# Swapping residues in a nanobody against a plasmid stabilization protein

The target is a plasmid stabilization protein from an unclassified Novosphingobium.

Target sequence: MHEVRISRQAQADLEEIQLRSLTEFGAPTTRAFMAGFDDIFARLKMYPLVGRVRPEYGRNVRSCLRAPYLVLYRFEADIVSIQRILHSSRRTEPLGKGEP

Starting nanobody: QVQLVESGGGLVQAGGSLRLSCAASGFTVSDYVSHWYRQAPGKEREWVAAIRSGDDSTHYADSVKGRFTISRDNAKNTVYLQMNSLKPEDTAVYYCNVFKRRSYDDSEEYWGQGTQVTVSA

Here is the predicted structure of the unmutated complex.
């Protein structure tokens, strides 16, 4: 199994997603939706290469889909680093560097 | 010693106002997303409002939008809920909650004890 880390920006992305979901759907639906991200992270711990390769976002960047969001992660040195979680219509910037 | 201490609940007539406070100790409250929830007898706990860590943006349930305001005073390490134009259906126990994810499978979440708000017709 590999180590999974969530970057500061990805933590902020998860917060924003949760709050928008709370506003639109309320707490029970939001709890279920957010659990889908936890399932993706657990899967990446076991199978870090399962995501689609995304060279346009940088070296060793891959993605998993949790519609309508795209989980962008980097796999280097046996560490999965969750970099961003973006709405599929809003991905316009390359990933930053220096995040764990 | 982590603690959230709520105050400011009480009995108020419809159309009145109350201000709830949630004083945090043992941690810096602005590092967490802060929420207010409420639970009326016989109903599920309901989300009311949140203020984000970092950029301080605020979010509200439709049932309270325009009437309630969440805020944070970082110097006092305290979160507030200003409740205006109160209605009998706002009657509930109000809970303060803070949340921060530490890792993909580990997070910090703390709850206050709750404070009763009763709005009479």
């Amino acid at each position: 199994m590999h180590e999974v880390r969530i970057s500061r920006q990805a933590q902020a992305d998860l917060e924003e997603i949760q709050l928008r979901s709370l506003t639109e759907f309320g707490a029970p639906t939001t709890r279920a939706f957010m659990a889908g991200f936890d399932d993706i992270f657990a899967r990446l711990k076991m199978y870090p290469l399962v995501g689609r390769v995304r060279p346009e976002y940088g070296r060793n960047v891959r993605s998993c889909l949790r519609a309508p969001y795209l989980v962008l992660y980097r796999f280097e040195a046996d560490i999965v680093s969750i970099q961003r979680i973006l709405h599929s219509s809003r991905r316009t910037e390359p990933l930053g560097k220096g995040e764990p | 010693q982590v603690q959230l201490v709520e105050s400011g609940g009480g009995l108020v007539q419809a159309g009145g106002s109350l201000r709830l406070s949630c004083a945090a100790s043992g941690f810096t409250v602005s590092d967490y997303v802060s929420h207010w929830y409420r639970q009326a007898p016989g109903k599920e706990r309901e989300w009311v409002a949140a203020i984000r860590s970092g950029d301080d943006s605020t979010h509200y349930a439709d049932s309270v939008k325009g009437r309630f305001t969440i805020s944070r005073d970082n110097a006092k390490n305290t979160v507030y809920l200003q409740m205006n134009s109160l209605k009998p259906e706002d009657t509930a126990v109000y809970y303060c909650n803070v949340f921060k994810r530490r890792s993909y499978d580990d997070s910090e979440e703390y709850w206050g004890q709750g404070t009763q708000v009763t709005v009479s017709a």

Every structure and binding effect described here is computed, not measured.

## Design 1: Ala50Val

The predicted binding verdict on Ala50Val, in the binder's CDR2, is much worse. Alanine only grazes target Leu19, and with valine the nanobody cannot be placed reliably, perhaps for lack of room. The parent, meaning the best design so far, remains the starting sequence.

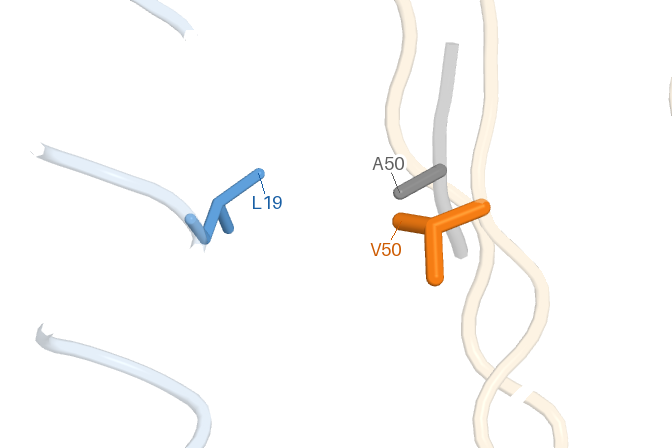
Ala50Val beside target Leu19, with the old side chain gray, the new one orange and the target blue. These views use one predicted model apiece and draw its polar contacts as dashes; the text goes by what most predictions agree on, which may be fewer bonds.

## Design 2: Arg101Phe

Following Arg101Phe in CDR3, the target is expected to be bound about as well as by the parent. The salt bridge to target Asp38 goes, but phenylalanine keeps Leu14, adds Glu15 and Met34, and makes a backbone hydrogen bond to Gln11. Binder Asp105 also pairs with target Lys45. These gains may offset the loss, and the parent stays.

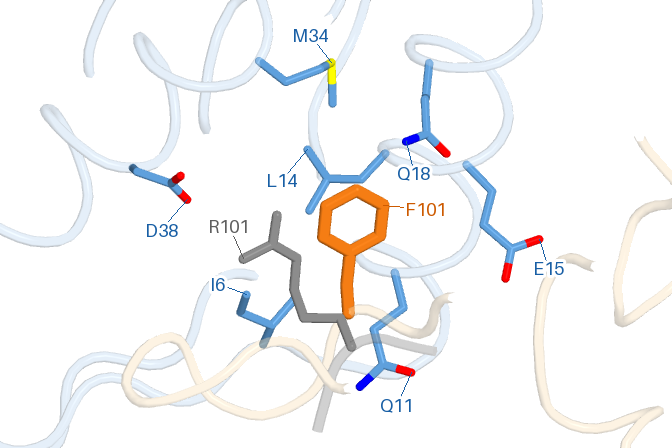
Arg101Phe among target Gln11, Leu14, Glu15, Met34 and Asp38.

## Design 3: Val33Glu

For Val33Glu, in CDR1, modelled binding is far weaker than the parent's. Valine rests against target Glu15 and Leu19, while the variant finds no dependable binding arrangement. A negative charge here probably repels Glu15 and suits leucine poorly.

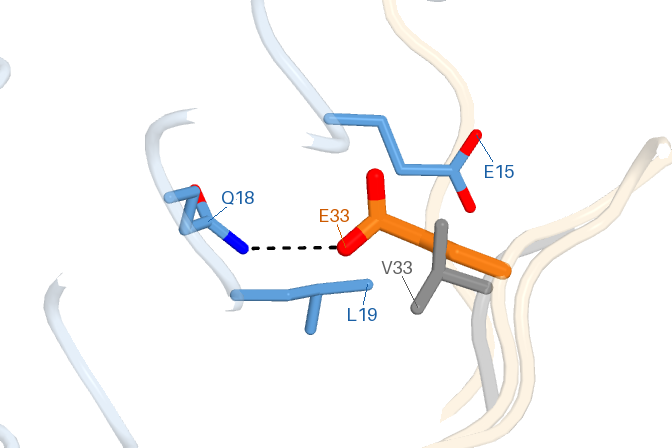
Val33Glu with target Glu15, Gln18 and Leu19.

## Design 4: Arg52His

The CDR2 variant Arg52His is predicted to associate less readily than the parent. Arginine forms a salt bridge with target Glu15 and a hydrogen bond to the Ala12 backbone. The shorter histidine loses both, and new hydrogen bonds from binder His52 and His59 to target Glu16 apparently cannot compensate.

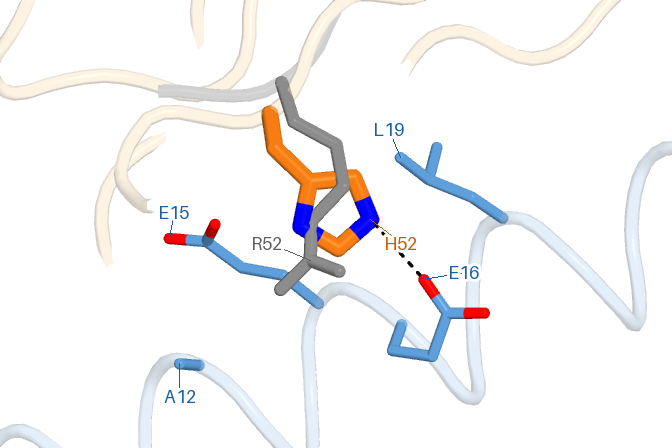
Arg52His with target Ala12, Glu15, Glu16 and Leu19.

## Design 5: Val33Ile

Here is how Val33Ile fares: its computed binding is about the same. Isoleucine lies against target Glu15 and Leu19 just as valine does, so the extra carbon seems tolerated but unhelpful. Valine stays.

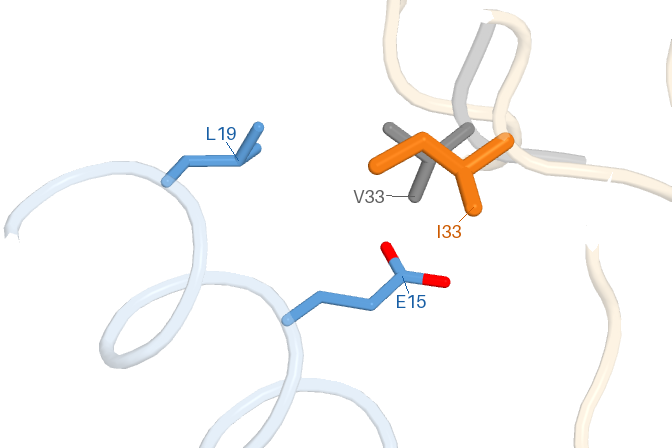
Val33Ile beside target Glu15 and Leu19.

## Design 6: Ser103Asn

The predicted outcome of Ser103Asn, in CDR3, is essentially no change in target engagement. Serine brushes target Ile6, and asparagine extends that faint contact to Val4 and Arg5 without settling against them. The swap is not kept.

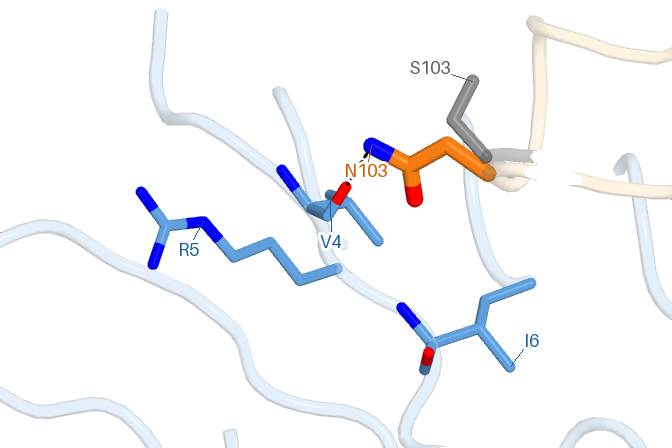
Ser103Asn near target Val4, Arg5 and Ile6.

## Design 7: Arg52Asp

For Arg52Asp, the computed verdict is greatly worsened binding. No trustworthy placement emerges. The swap reverses the charge that pairs with target Glu15, with Glu16 alongside, so repulsion is a likely cause.

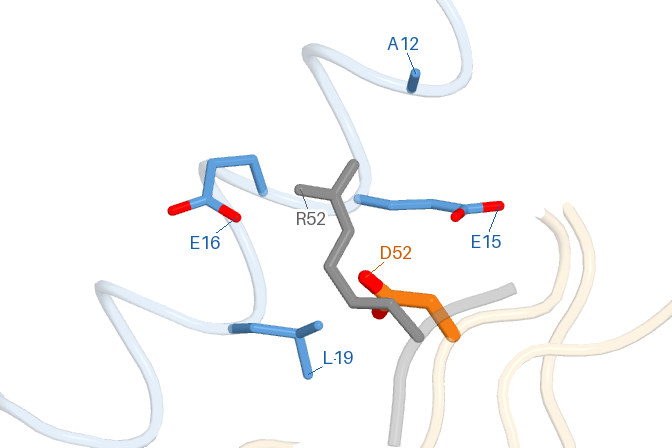
Arg52Asp with target Ala12, Glu15, Glu16 and Leu19.

## Design 8: Arg101Val

After Arg101Val, the target is expected to be bound less well than by the parent. Valine touches target Ile6 and Leu14 but cannot pair with Asp38. Binder Phe99 gains contact with target Gln18, and binder Glu109 a salt bridge to target Arg31, seemingly too little in exchange.

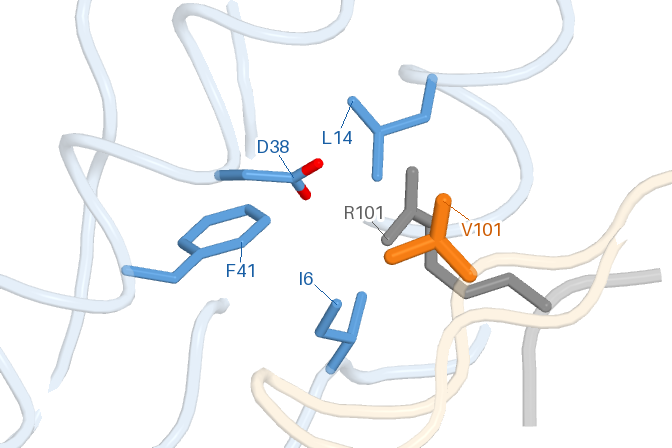
Arg101Val among target Ile6, Leu14, Asp38 and Phe41.

## Design 9: Arg52Met

The Arg52Met variant's predicted binding is much weaker than the parent's. Methionine still lies against target Glu15 and Leu19, but loses the salt bridge, the Ala12 hydrogen bond and the Glu16 contact. This suggests that a long side chain is not enough without arginine's charged tip.

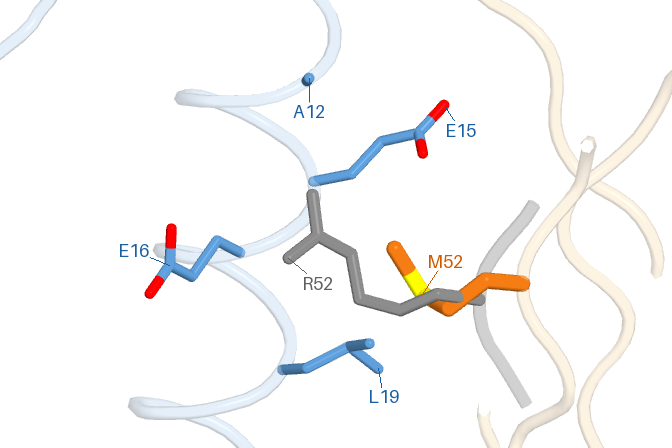
Arg52Met with target Ala12, Glu15, Glu16 and Leu19.

## Design 10: Tyr104Trp

With Tyr104Trp in CDR3, the nanobody is modelled to associate more readily than the parent. Tyrosine sits against target Val4, Ile6, Phe41 and Lys45. Tryptophan keeps these and also reaches Ala42, so its larger ring probably covers this mostly hydrophobic patch more fully. This design becomes the parent.

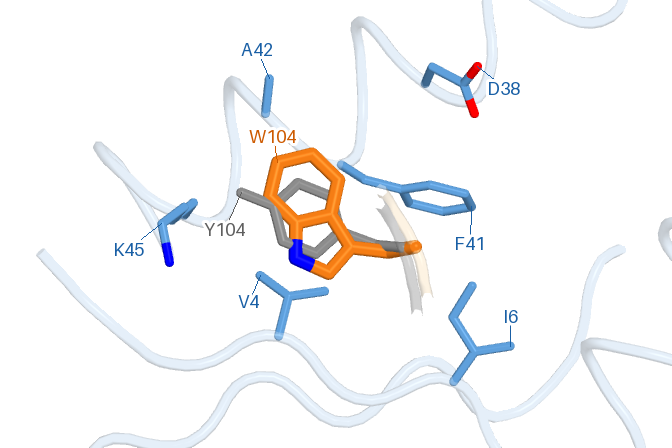
Tyr104Trp among target Val4, Ile6, Phe41, Ala42 and Lys45.

## Design 11: Arg101Tyr

As for Arg101Tyr, it is predicted to bind worse than the new parent. Tyrosine meets target Leu14 and Met34 but gives up the Asp38 salt bridge, and binder Arg52 loses its packing against target Glu15. The ring apparently does not repay these losses.

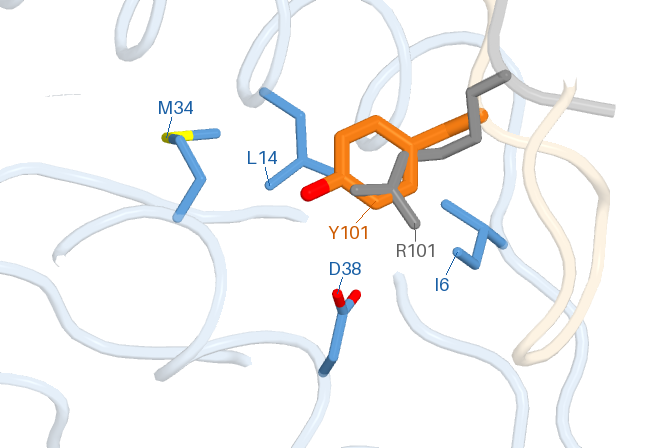
Arg101Tyr among target Ile6, Leu14, Met34 and Asp38.

## Design 12: Ser53Gly

The computed effect of Ser53Gly, in CDR2, on target engagement is an improvement. Serine hydrogen-bonds to target Glu15 in the starting design but only skims it in the parent, and glycine makes no lasting contact. The contacts do not explain the gain, though glycine may let the loop sit more comfortably. The swap joins Trp104 in the parent.

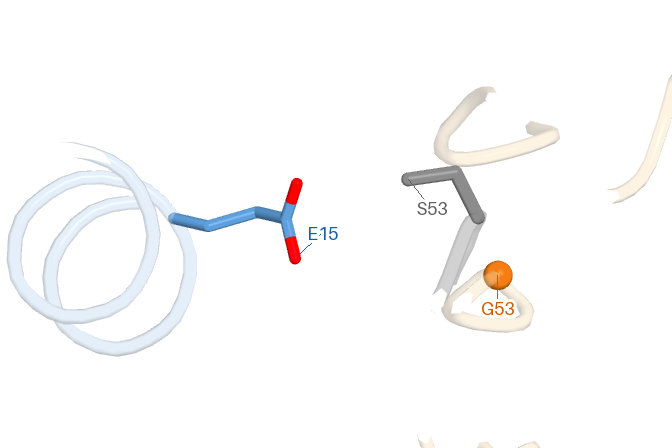
Ser53Gly near target Glu15.

## Design 13: Arg101Phe

On this parent, the predicted verdict for Arg101Phe is worsened binding. Phenylalanine contacts target Leu14, Glu15, Gln18 and Met34 at the cost of the Asp38 salt bridge. The bonds to target Gln11 and Lys45 seen in design 2 are not gained here, which may be why the same swap fares differently.

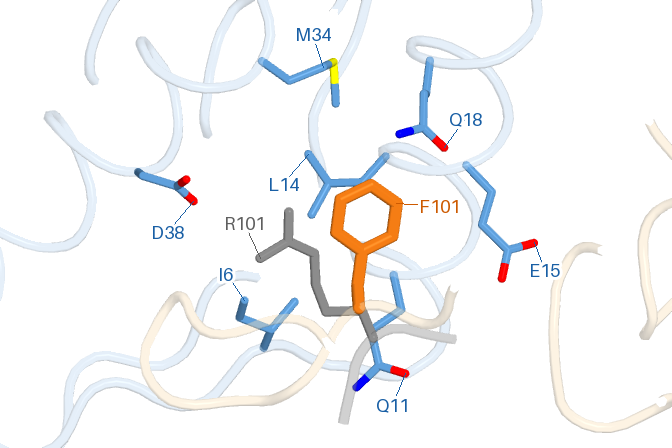
Arg101Phe among target Leu14, Glu15, Gln18, Met34 and Asp38.

## Design 14: Arg102Leu

Following Arg102Leu in CDR3, expected binding roughly matches the parent's. Either side chain only grazes target Gln11, so the charge seems to matter little here. Arginine stays.

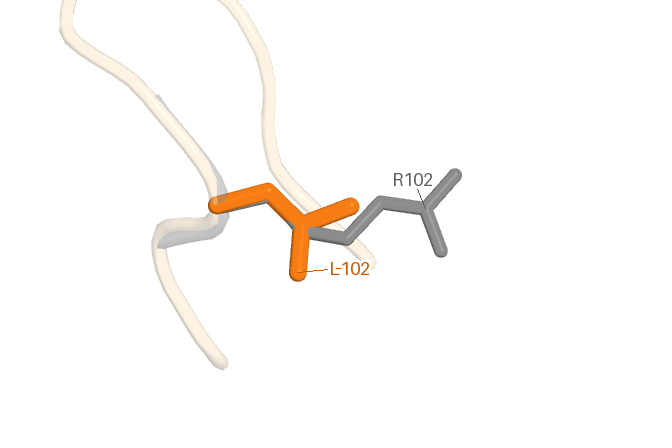
Arg102Leu, with no target residue close enough to draw.

## Design 15: Ser103Arg

Modelled binding of the Ser103Arg variant is on par with the parent's. Serine has no persistent target contact in this parent, and arginine merely brushes target Ile6. The position again looks peripheral, and serine remains.

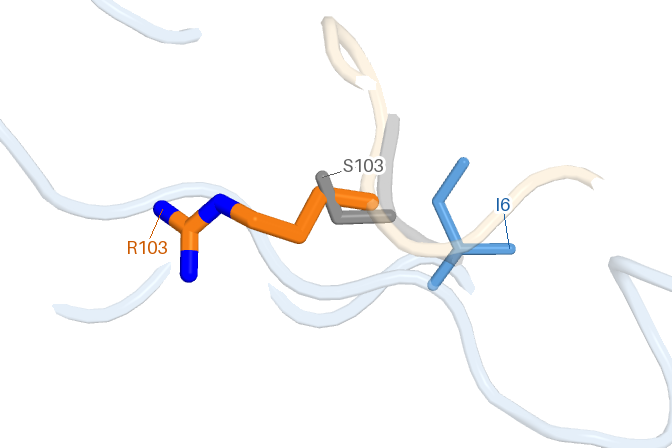
Ser103Arg near target Ile6.

## Design 16: Asp105Ala

The CDR3 variant Asp105Ala is predicted to associate about as readily as the parent. Neither residue holds a consistent contact with the target, so there is probably little to lose or gain. The parent is unchanged.

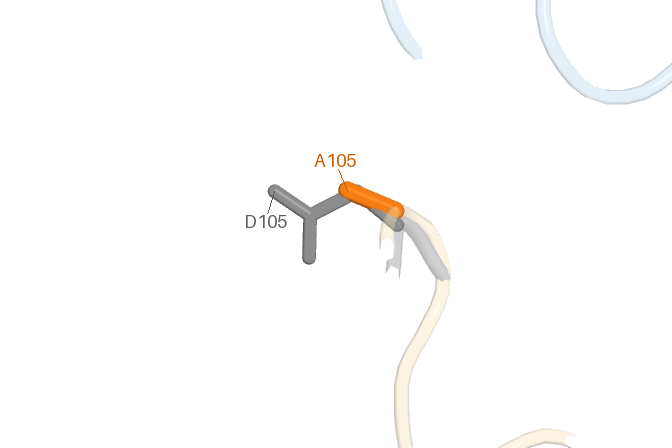
Asp105Ala, with no target residue near enough to show.

## Design 17: Ala50Met

Here is the prediction for Ala50Met: it binds far worse than the parent. Methionine and binder Trp47 gain packing against target Leu19, binder Tyr37 reaches target Ala27, and binder Glu109 pairs with target Arg31. However, binder Arg52 loses its hydrogen bond to target Ala12 and its packing with Leu19. Together with Ala50Val, this suggests that extra bulk here disturbs more valuable contacts nearby.

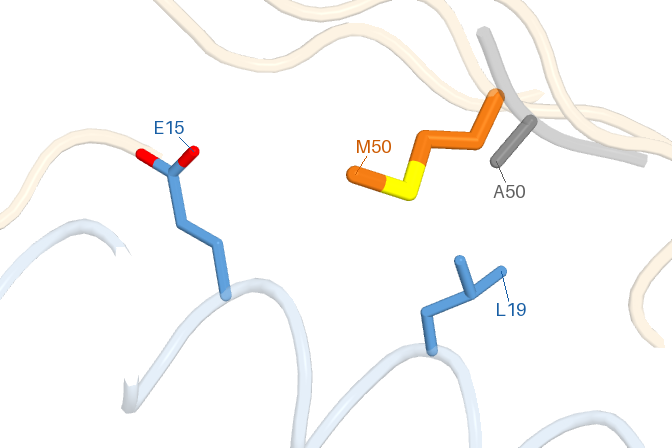
Ala50Met beside target Glu15 and Leu19.

## The resulting nanobody

The best design carries Ser53Gly and Tyr104Trp. It is predicted to bind better than the start, with a confidently modelled interface.

Final sequence: QVQLVESGGGLVQAGGSLRLSCAASGFTVSDYVSHWYRQAPGKEREWVAAIRGGDDSTHYADSVKGRFTISRDNAKNTVYLQMNSLKPEDTAVYYCNVFKRRSWDDSEEYWGQGTQVTVSA

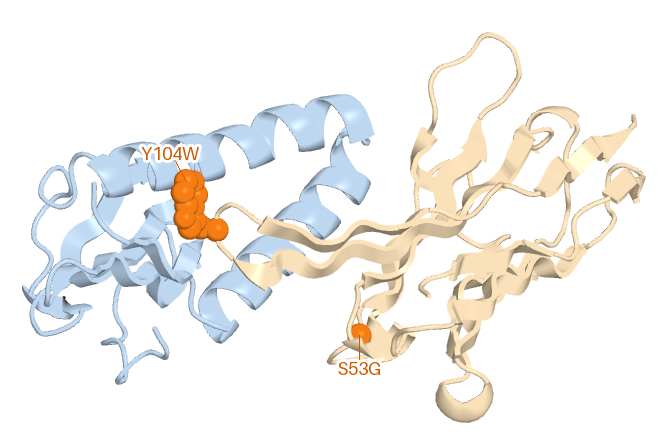
The whole final complex, with the target pale blue, the binder pale orange, and Ser53Gly and Tyr104Trp as orange spheres.

## What this target wants from a binder

The predictions favor arginines facing the target's acidic residues. Binder Arg52 pairs with target Glu15 and hydrogen-bonds to the Ala12 backbone, and every replacement tried does worse. Binder Arg101 combines packing against target Leu14 with a salt bridge to Asp38, and no replacement tried beats it.

They also favor a large aromatic residue at binder position 104, where tryptophan covers target Val4, Phe41, Ala42 and Lys45. Position 33 suits a modest hydrophobic residue, valine or isoleucine, and position 53 prefers glycine to serine. The binder's framework Trp47 rests on target Leu22 and Thr23, and its His59 on target Leu19, though neither is varied here.

Avoid acidic residues at binder positions 33 and 52, near target Glu15, and added bulk at position 50. The swaps tried at positions 102, 103 and 105 make little predicted difference.